# Design review: a minibinder for tubulin-specific chaperone A

Target, tubulin-specific chaperone A: MSRQVSAPFHSSSSRYAQSPTADAVMENLNELYATAKDEFEIAAEETEKKTVYAADDREAAADALKMLQEAFQKALKETSPEVSKEIQSRVGPRIRELENAVKAMEEMALED

Starting binder: SERERIMAEFNAYRRMYKRFKAQFERILAGNPGYISIRIKITKYFIEKIKELLKEKEYITEEDKEKMELFLEELEKELEELEKEQ

The two are predicted to dock like this:
Amino acid sequence: MSRQVSAPFHSSSSRYAQSPTADAVMENLNELYATAKDEFEIAAEETEKKTVYAADDREAAADALKMLQEAFQKALKETSPEVSKEIQSRVGPRIRELENAVKAMEEMALED
Amino acid sequence: SERERIMAEFNAYRRMYKRFKAQFERILAGNPGYISIRIKITKYFIEKIKELLKEKEYITEEDKEKMELFLEELEKELEELEKEQ
């Protein structure tokens, strides 16, 4: 009984490749996510340390998150229902986690 | 405006330095072979901030103080790195 190698995003047994349309959209979303996460990490450090830069960096993180959210919503509107479901499954939870993290950071800043 | 350009460049340099510093601390911590690279990178950002400060006529006193405070942070970091050579 031979074992089969999965698509490049997973090591699971399924071999069926993901849709080229979903992969192209996900490349852009993954890059925007990485940018927003990086900006969040910088802003979180400056906010925890209460530096004079914290407010500027929180704004930068919020702007990067907004760009990601807008690109995500655009992707859901411009793709078929099947592709949209795949996109939402692949990146939706990470976007929600980042949204919650940015909200928590902003609440921590108000407790000054 | 020139103020907006200068402060955007300052904040971009500052966040870029923070990213490089985190990368060194996460991936390269404790490796003495990279100390000279950290020194060169820190000197690069010091120079860039000093160049922006030459345009101080376009920024507020508060903007200038933010830039000078970060420059002091960089110079302190450079001193600590040079002690480790």

All structures and binding outcomes here were predicted, and none was checked by experiment.

## Candidate 1

The binder's first helix received M16→L and F24→L, at positions with no steady target contact. The predicted effect was positive, and both changes were kept. Neither leucine engaged the target, so the contacts did not explain the gain.

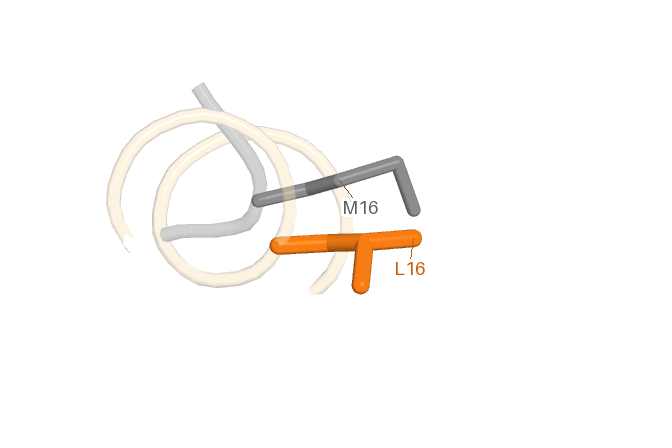
Binder change M16→L, with no target residue near enough to draw; close-ups show old side chains in gray, new ones in orange and target residues in blue. Here and below, any dashes link polar atoms that lie close in one sampled model; some don't hold up in repeat predictions, and the text doesn't count them.

## Candidate 2

R19→K replaced a first-helix arginine that lay against target D38 and I42 and formed salt bridges with D38 and E39. In the third helix, F70→I replaced a residue with a backbone hydrogen bond to target Y53. The pair ranked far worse than the best design so far and was dropped. K19 lost the D38 bridge, and I70 rested on Y53 without the hydrogen bond. Lysine probably spanned neighbouring acids less well than arginine, though either loss could have mattered.

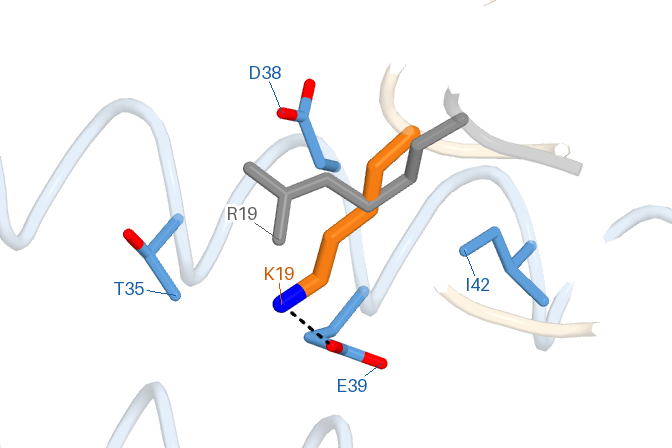
Binder change R19→K beside target T35, D38, E39 and I42.

## Candidate 3

R15→Y and R19→H replaced two first-helix arginines. R15 had formed salt bridges with target E39 and D57 and touched I42 and A60, while R19 had bridged D38 and E39. By the model, this candidate was far less likely to bind, and it was discarded. It could not be placed reliably on the target, plausibly because it offered less positive charge to an acidic surface.

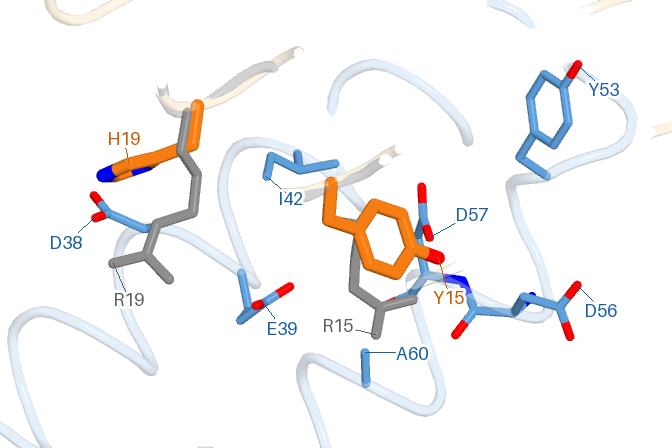
R15→Y and R19→H laid onto the earlier pose, near target D38, E39, I42 and D57.

## Candidate 4

R14→N, R15→Y and R19→N replaced the same arginines plus binder R14, which lay against target Y53 and paired with D57. Predicted affinity was far lower, leaving candidate 1 the best design so far. No trustworthy arrangement emerged. Neutral side chains cannot form salt bridges, a likely cost, although no single change was isolated.

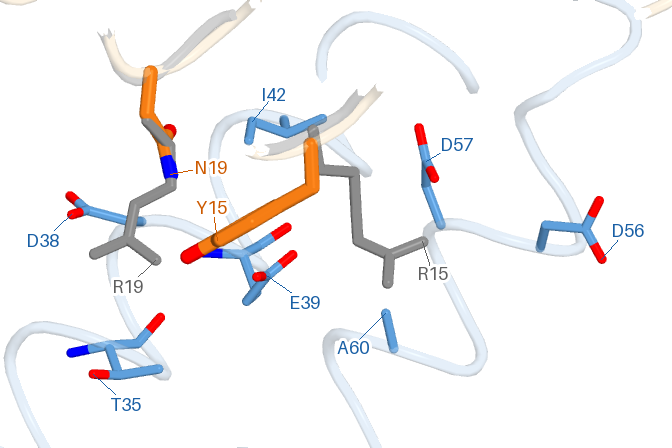
R15→Y and R19→N overlaid on the earlier pose, near target D38, E39, I42 and D57.

## Candidate 5

This candidate combined S1→N at the binder's tip with D63→E and L69→E in its third helix. Only L69 had reached the target, grazing V52 and Y53. The predicted effect was strongly negative, and nothing was kept. The binding position became uncertain; one possible cause was the added negative charge near an already acidic target.

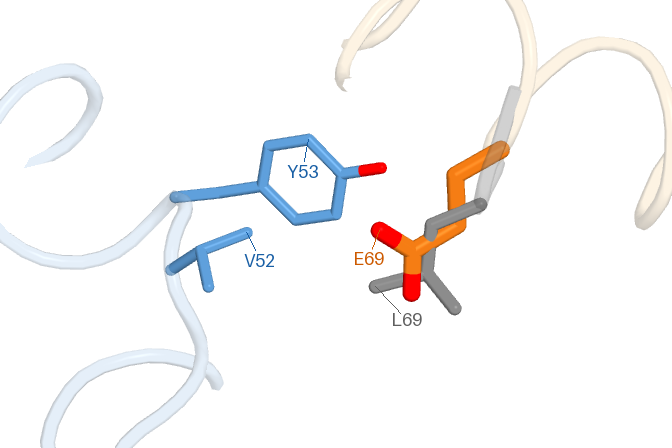
Binder change L69→E beside target V52 and Y53.

## Candidate 6

N11→S shortened a first-helix residue that rested on target D56, and Y58→K altered a second-helix position without steady contact. The candidate ranked better and became the best design so far. S11 only brushed target D56 and D57, and K58 stayed out of the interface. Binder R14 gained a salt bridge to target E46, while R15 lost its bridge to D57. The smaller serine may have let these arginines rearrange, or the lysine's charge may have helped at a distance.

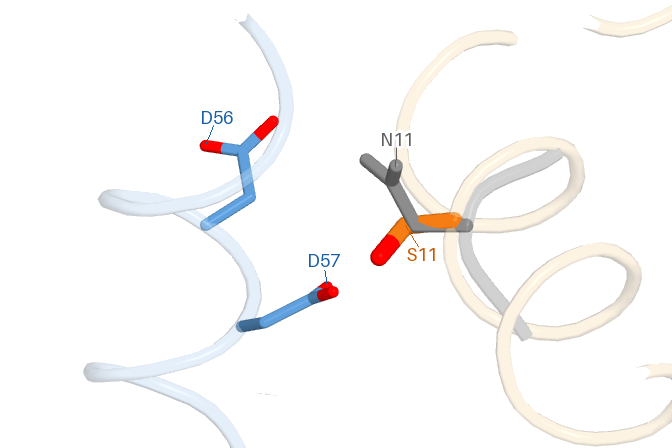
Binder change N11→S beside target D56 and D57.

## Candidate 7

L69→K and F70→L altered the third helix, where L69 grazed target V52 and Y53 and F70 made a backbone hydrogen bond to Y53. Predicted affinity was lower, so candidate 6 stood. L70 preserved the bond, and K69 brushed only Y53. Reduced hydrophobic cover around V52 and Y53 was a possible reason.

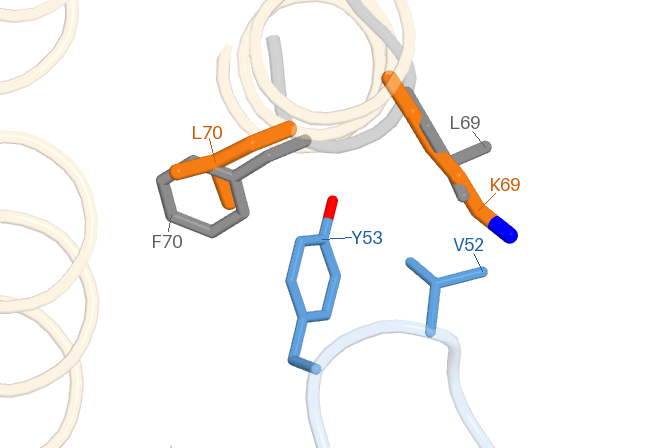
Binder changes L69→K and F70→L beside target V52 and Y53.

## Candidate 8

R15→M and A22→L in the first helix came with I41→E in the second. R15 had paired with target E39 and touched I42, D57 and A60; the other two had no lasting contacts. The model rated this candidate more likely to bind, and all three changes were carried forward.

M15 lay against target E39, and L22 reached D38, while the binder's new E41 made no steady contact. Binder Q23 gained a hydrogen bond to target D38, and binder R26 and K66 gained salt bridges to target E41 and D56, respectively. Binder R19 lost its packing on I42. Contact extending further along the first helix probably helped, but no one change could be credited.

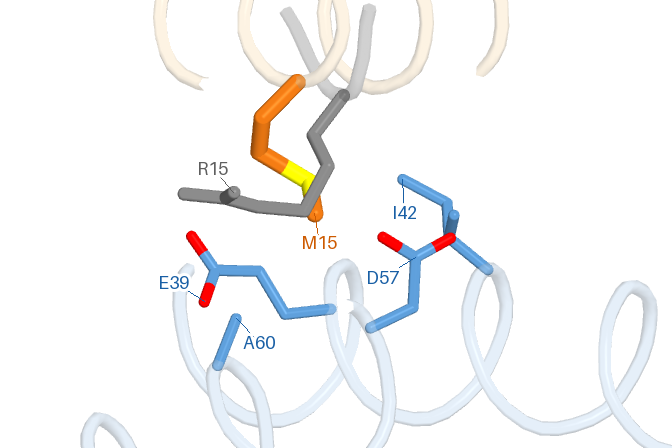
Binder change R15→M beside target E39, I42, D57 and A60.

## Candidate 9

M15→Y replaced the methionine resting on target E39. K66→I replaced a third-helix lysine that touched target V52, made a backbone hydrogen bond to Y53 and paired with D56. The candidate ranked far worse and was set aside. Its placement was unreliable. Isoleucine could not supply the salt bridge, and tyrosine may have been too bulky at position 15.

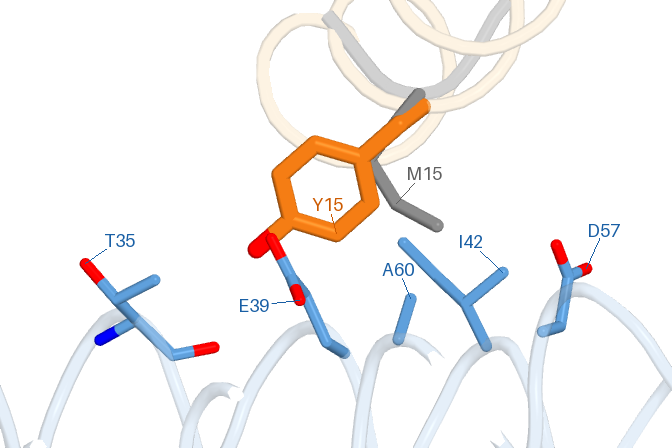
M15→Y laid onto the earlier pose, near target T35, E39, I42, D57 and A60.

## Candidate 10

L22→R, E55→N and L69→K spanned all three binder helices. L22 had rested on target D38, L69 had grazed V52 and Y53, and E55 had no steady partner. Predicted affinity fell sharply, and the changes were dropped. With no dependable complex to inspect, the cause stayed unclear, but adding positive charge was evidently not enough.

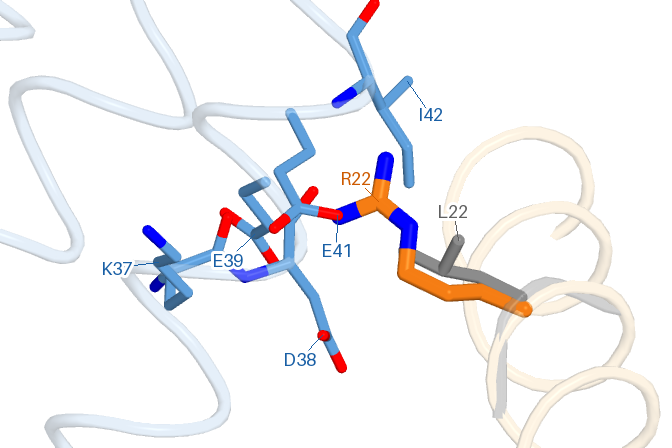
L22→R overlaid on the earlier pose, near target K37, D38, E41 and I42.

## Candidate 11

M15→R restored arginine where methionine touched target E39, alongside F45→L and K56→E at second-helix positions outside the interface. The predicted effect was negative, and candidate 8 remained the best design so far. R15 bridged target E39 and touched D57 and A60, and R19 regained I42. However, the binder lost the salt bridges from R14 to target E46 and from K66 to D56, plus R19's hydrogen bond to T35. Those losses may have outweighed the gains.

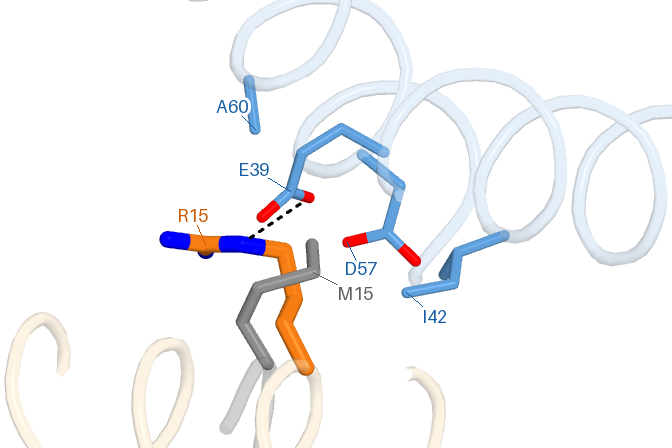
Binder change M15→R beside target E39, I42, D57 and A60.

## Candidate 12

Here M15→R and F45→L were joined by L22→R. M15 and L22 had lain against target E39 and D38, respectively, while F45 had no steady contact. Binding became far less likely by the model, and the set was rejected. R15 paired with target E39 and R22 with E45, but binder R19 lost its D38 salt bridge and its hold on T35. The new pairs seemingly did not make up for disturbing R19.

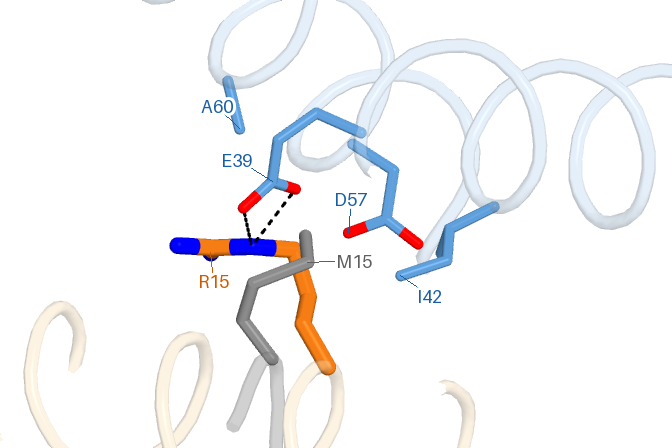
Binder change M15→R among target E39, I42, D57 and A60.

## Candidate 13

M15→R, Q23→M and E25→N all fell in the first helix. M15 had touched target E39, Q23 had hydrogen-bonded to D38, and E25 had no regular partner. The ranking was essentially unchanged, so candidate 8 was retained. R15 bridged target E39 and touched D57 and A60, while M23 made no steady contact. Salt bridges from binder R14, R26 and K66 to target E46, E41 and D56, respectively, disappeared. The contacts did not readily explain why this cost so little.

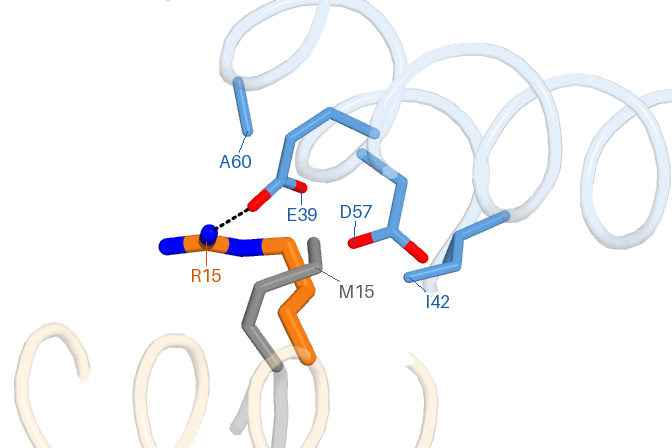
Binder change M15→R with target E39, I42, D57 and A60.

## Candidate 14

L22→Q and L69→E put polar residues where the binder's leucines had rested on target D38 and grazed V52 and Y53. Predicted affinity was far lower, and neither was kept. The model found no convincing placement. As in candidate 5, glutamate at position 69 was a suspect, though losing L22 may also have contributed.

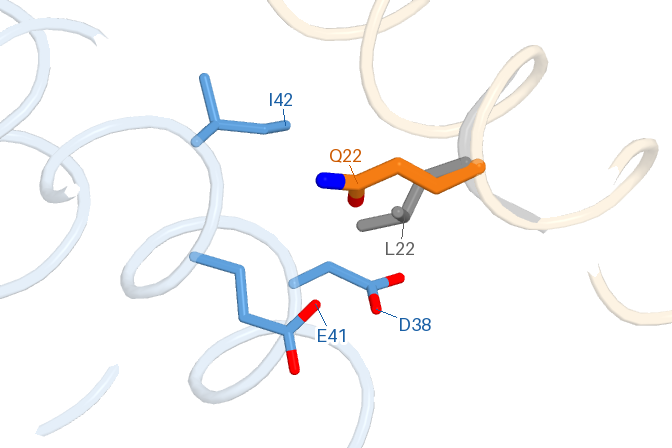
L22→Q laid onto the earlier pose, near target D38, E41 and I42.

## Candidate 15

F10→V, R26→K and F70→N altered both ends of the interface. Binder F10 had packed against target Y53, F70 had made a backbone hydrogen bond to it, and R26 had bridged target D38 and E41. This set ranked far worse and was discarded. Its contacts could not be read with confidence, but removing both aromatic rings near Y53 was a plausible cause.

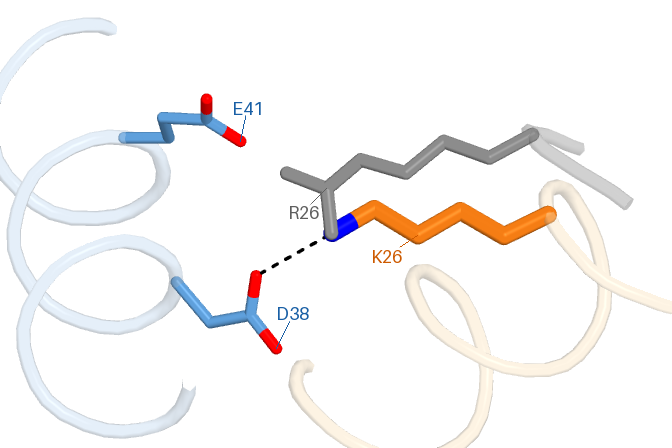
Binder change R26→K beside target D38 and E41.

## Candidate 16

I35→E, E55→N and K58→D changed second-helix residues that had no steady target contact. The predicted effect was about neutral, and the changes were not adopted. The replacements also stayed clear of the target, suggesting that added negative charge was tolerable away from the interface.

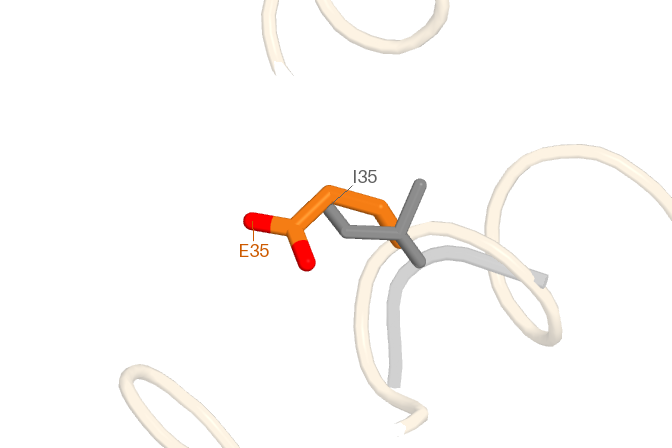
Binder change I35→E, with no target residue close enough to draw.

## Candidate 17

R26→K was combined with L69→F and F70→L. R26 had bridged target D38 and E41, L69 had brushed V52 and Y53, and F70 had made the backbone hydrogen bond to Y53. The model judged binding far less likely, and the changes were dropped. K26 kept its bridges and F69 packed against target T51, V52 and Y53, but L70 only grazed Y53. Binder K66 gained packing on Y53, while M15 and R19 lost theirs on target E39 and D38. Since L70 had kept the hydrogen bond in candidate 7, the bulkier F69 may have shifted the binder.

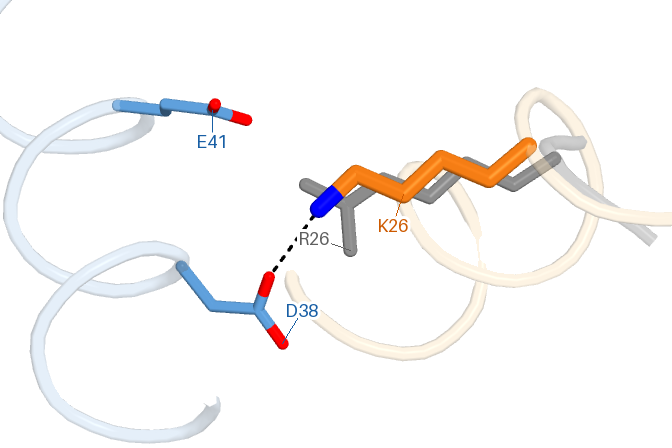
Binder change R26→K with target D38 and E41.

## The final design

Candidate 8 was the overall best, with a confidently predicted interface, and ranked far better than the start. It carried N11→S, R15→M, M16→L, A22→L, F24→L, I41→E and Y58→K.

Final binder: SERERIMAEFSAYRMLYKRFKLQLERILAGNPGYISIRIKETKYFIEKIKELLKEKEKITEEDKEKMELFLEELEKELEELEKEQ

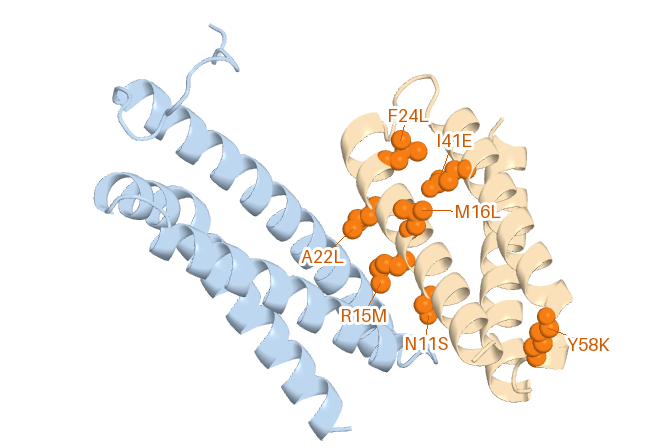
The final complex, with the target in pale blue, the binder in pale orange and side chains that differ from the start as orange spheres.

## What this target wants from a binder

The predictions favored long, positively charged side chains placed along the target's acidic helices. Binder R14 paired with target E46 and D57, K18 with E46, R19 with D38, and R26 with D38 and E41. K18 also covered target I42, while R19 and Q23 hydrogen-bonded to T35 and D38. Between these, the best design used nonaromatic hydrophobic residues, M15 and L22, against target E39 and D38, although arginine at 15 ranked comparably in one combination.

Around target V52 and Y53, the predictions favored keeping the binder's aromatic F10 and F70, a modest hydrophobic residue in L69, and K66, which also reached target D56.

They disfavored candidates that replaced R19, L22 or F70, put tyrosine at 15, or made position 69 charged or bulkier. These changes always came with others, so individual blame remained an inference. Extra salt bridges did not guarantee higher predicted affinity, particularly when existing contacts were lost elsewhere.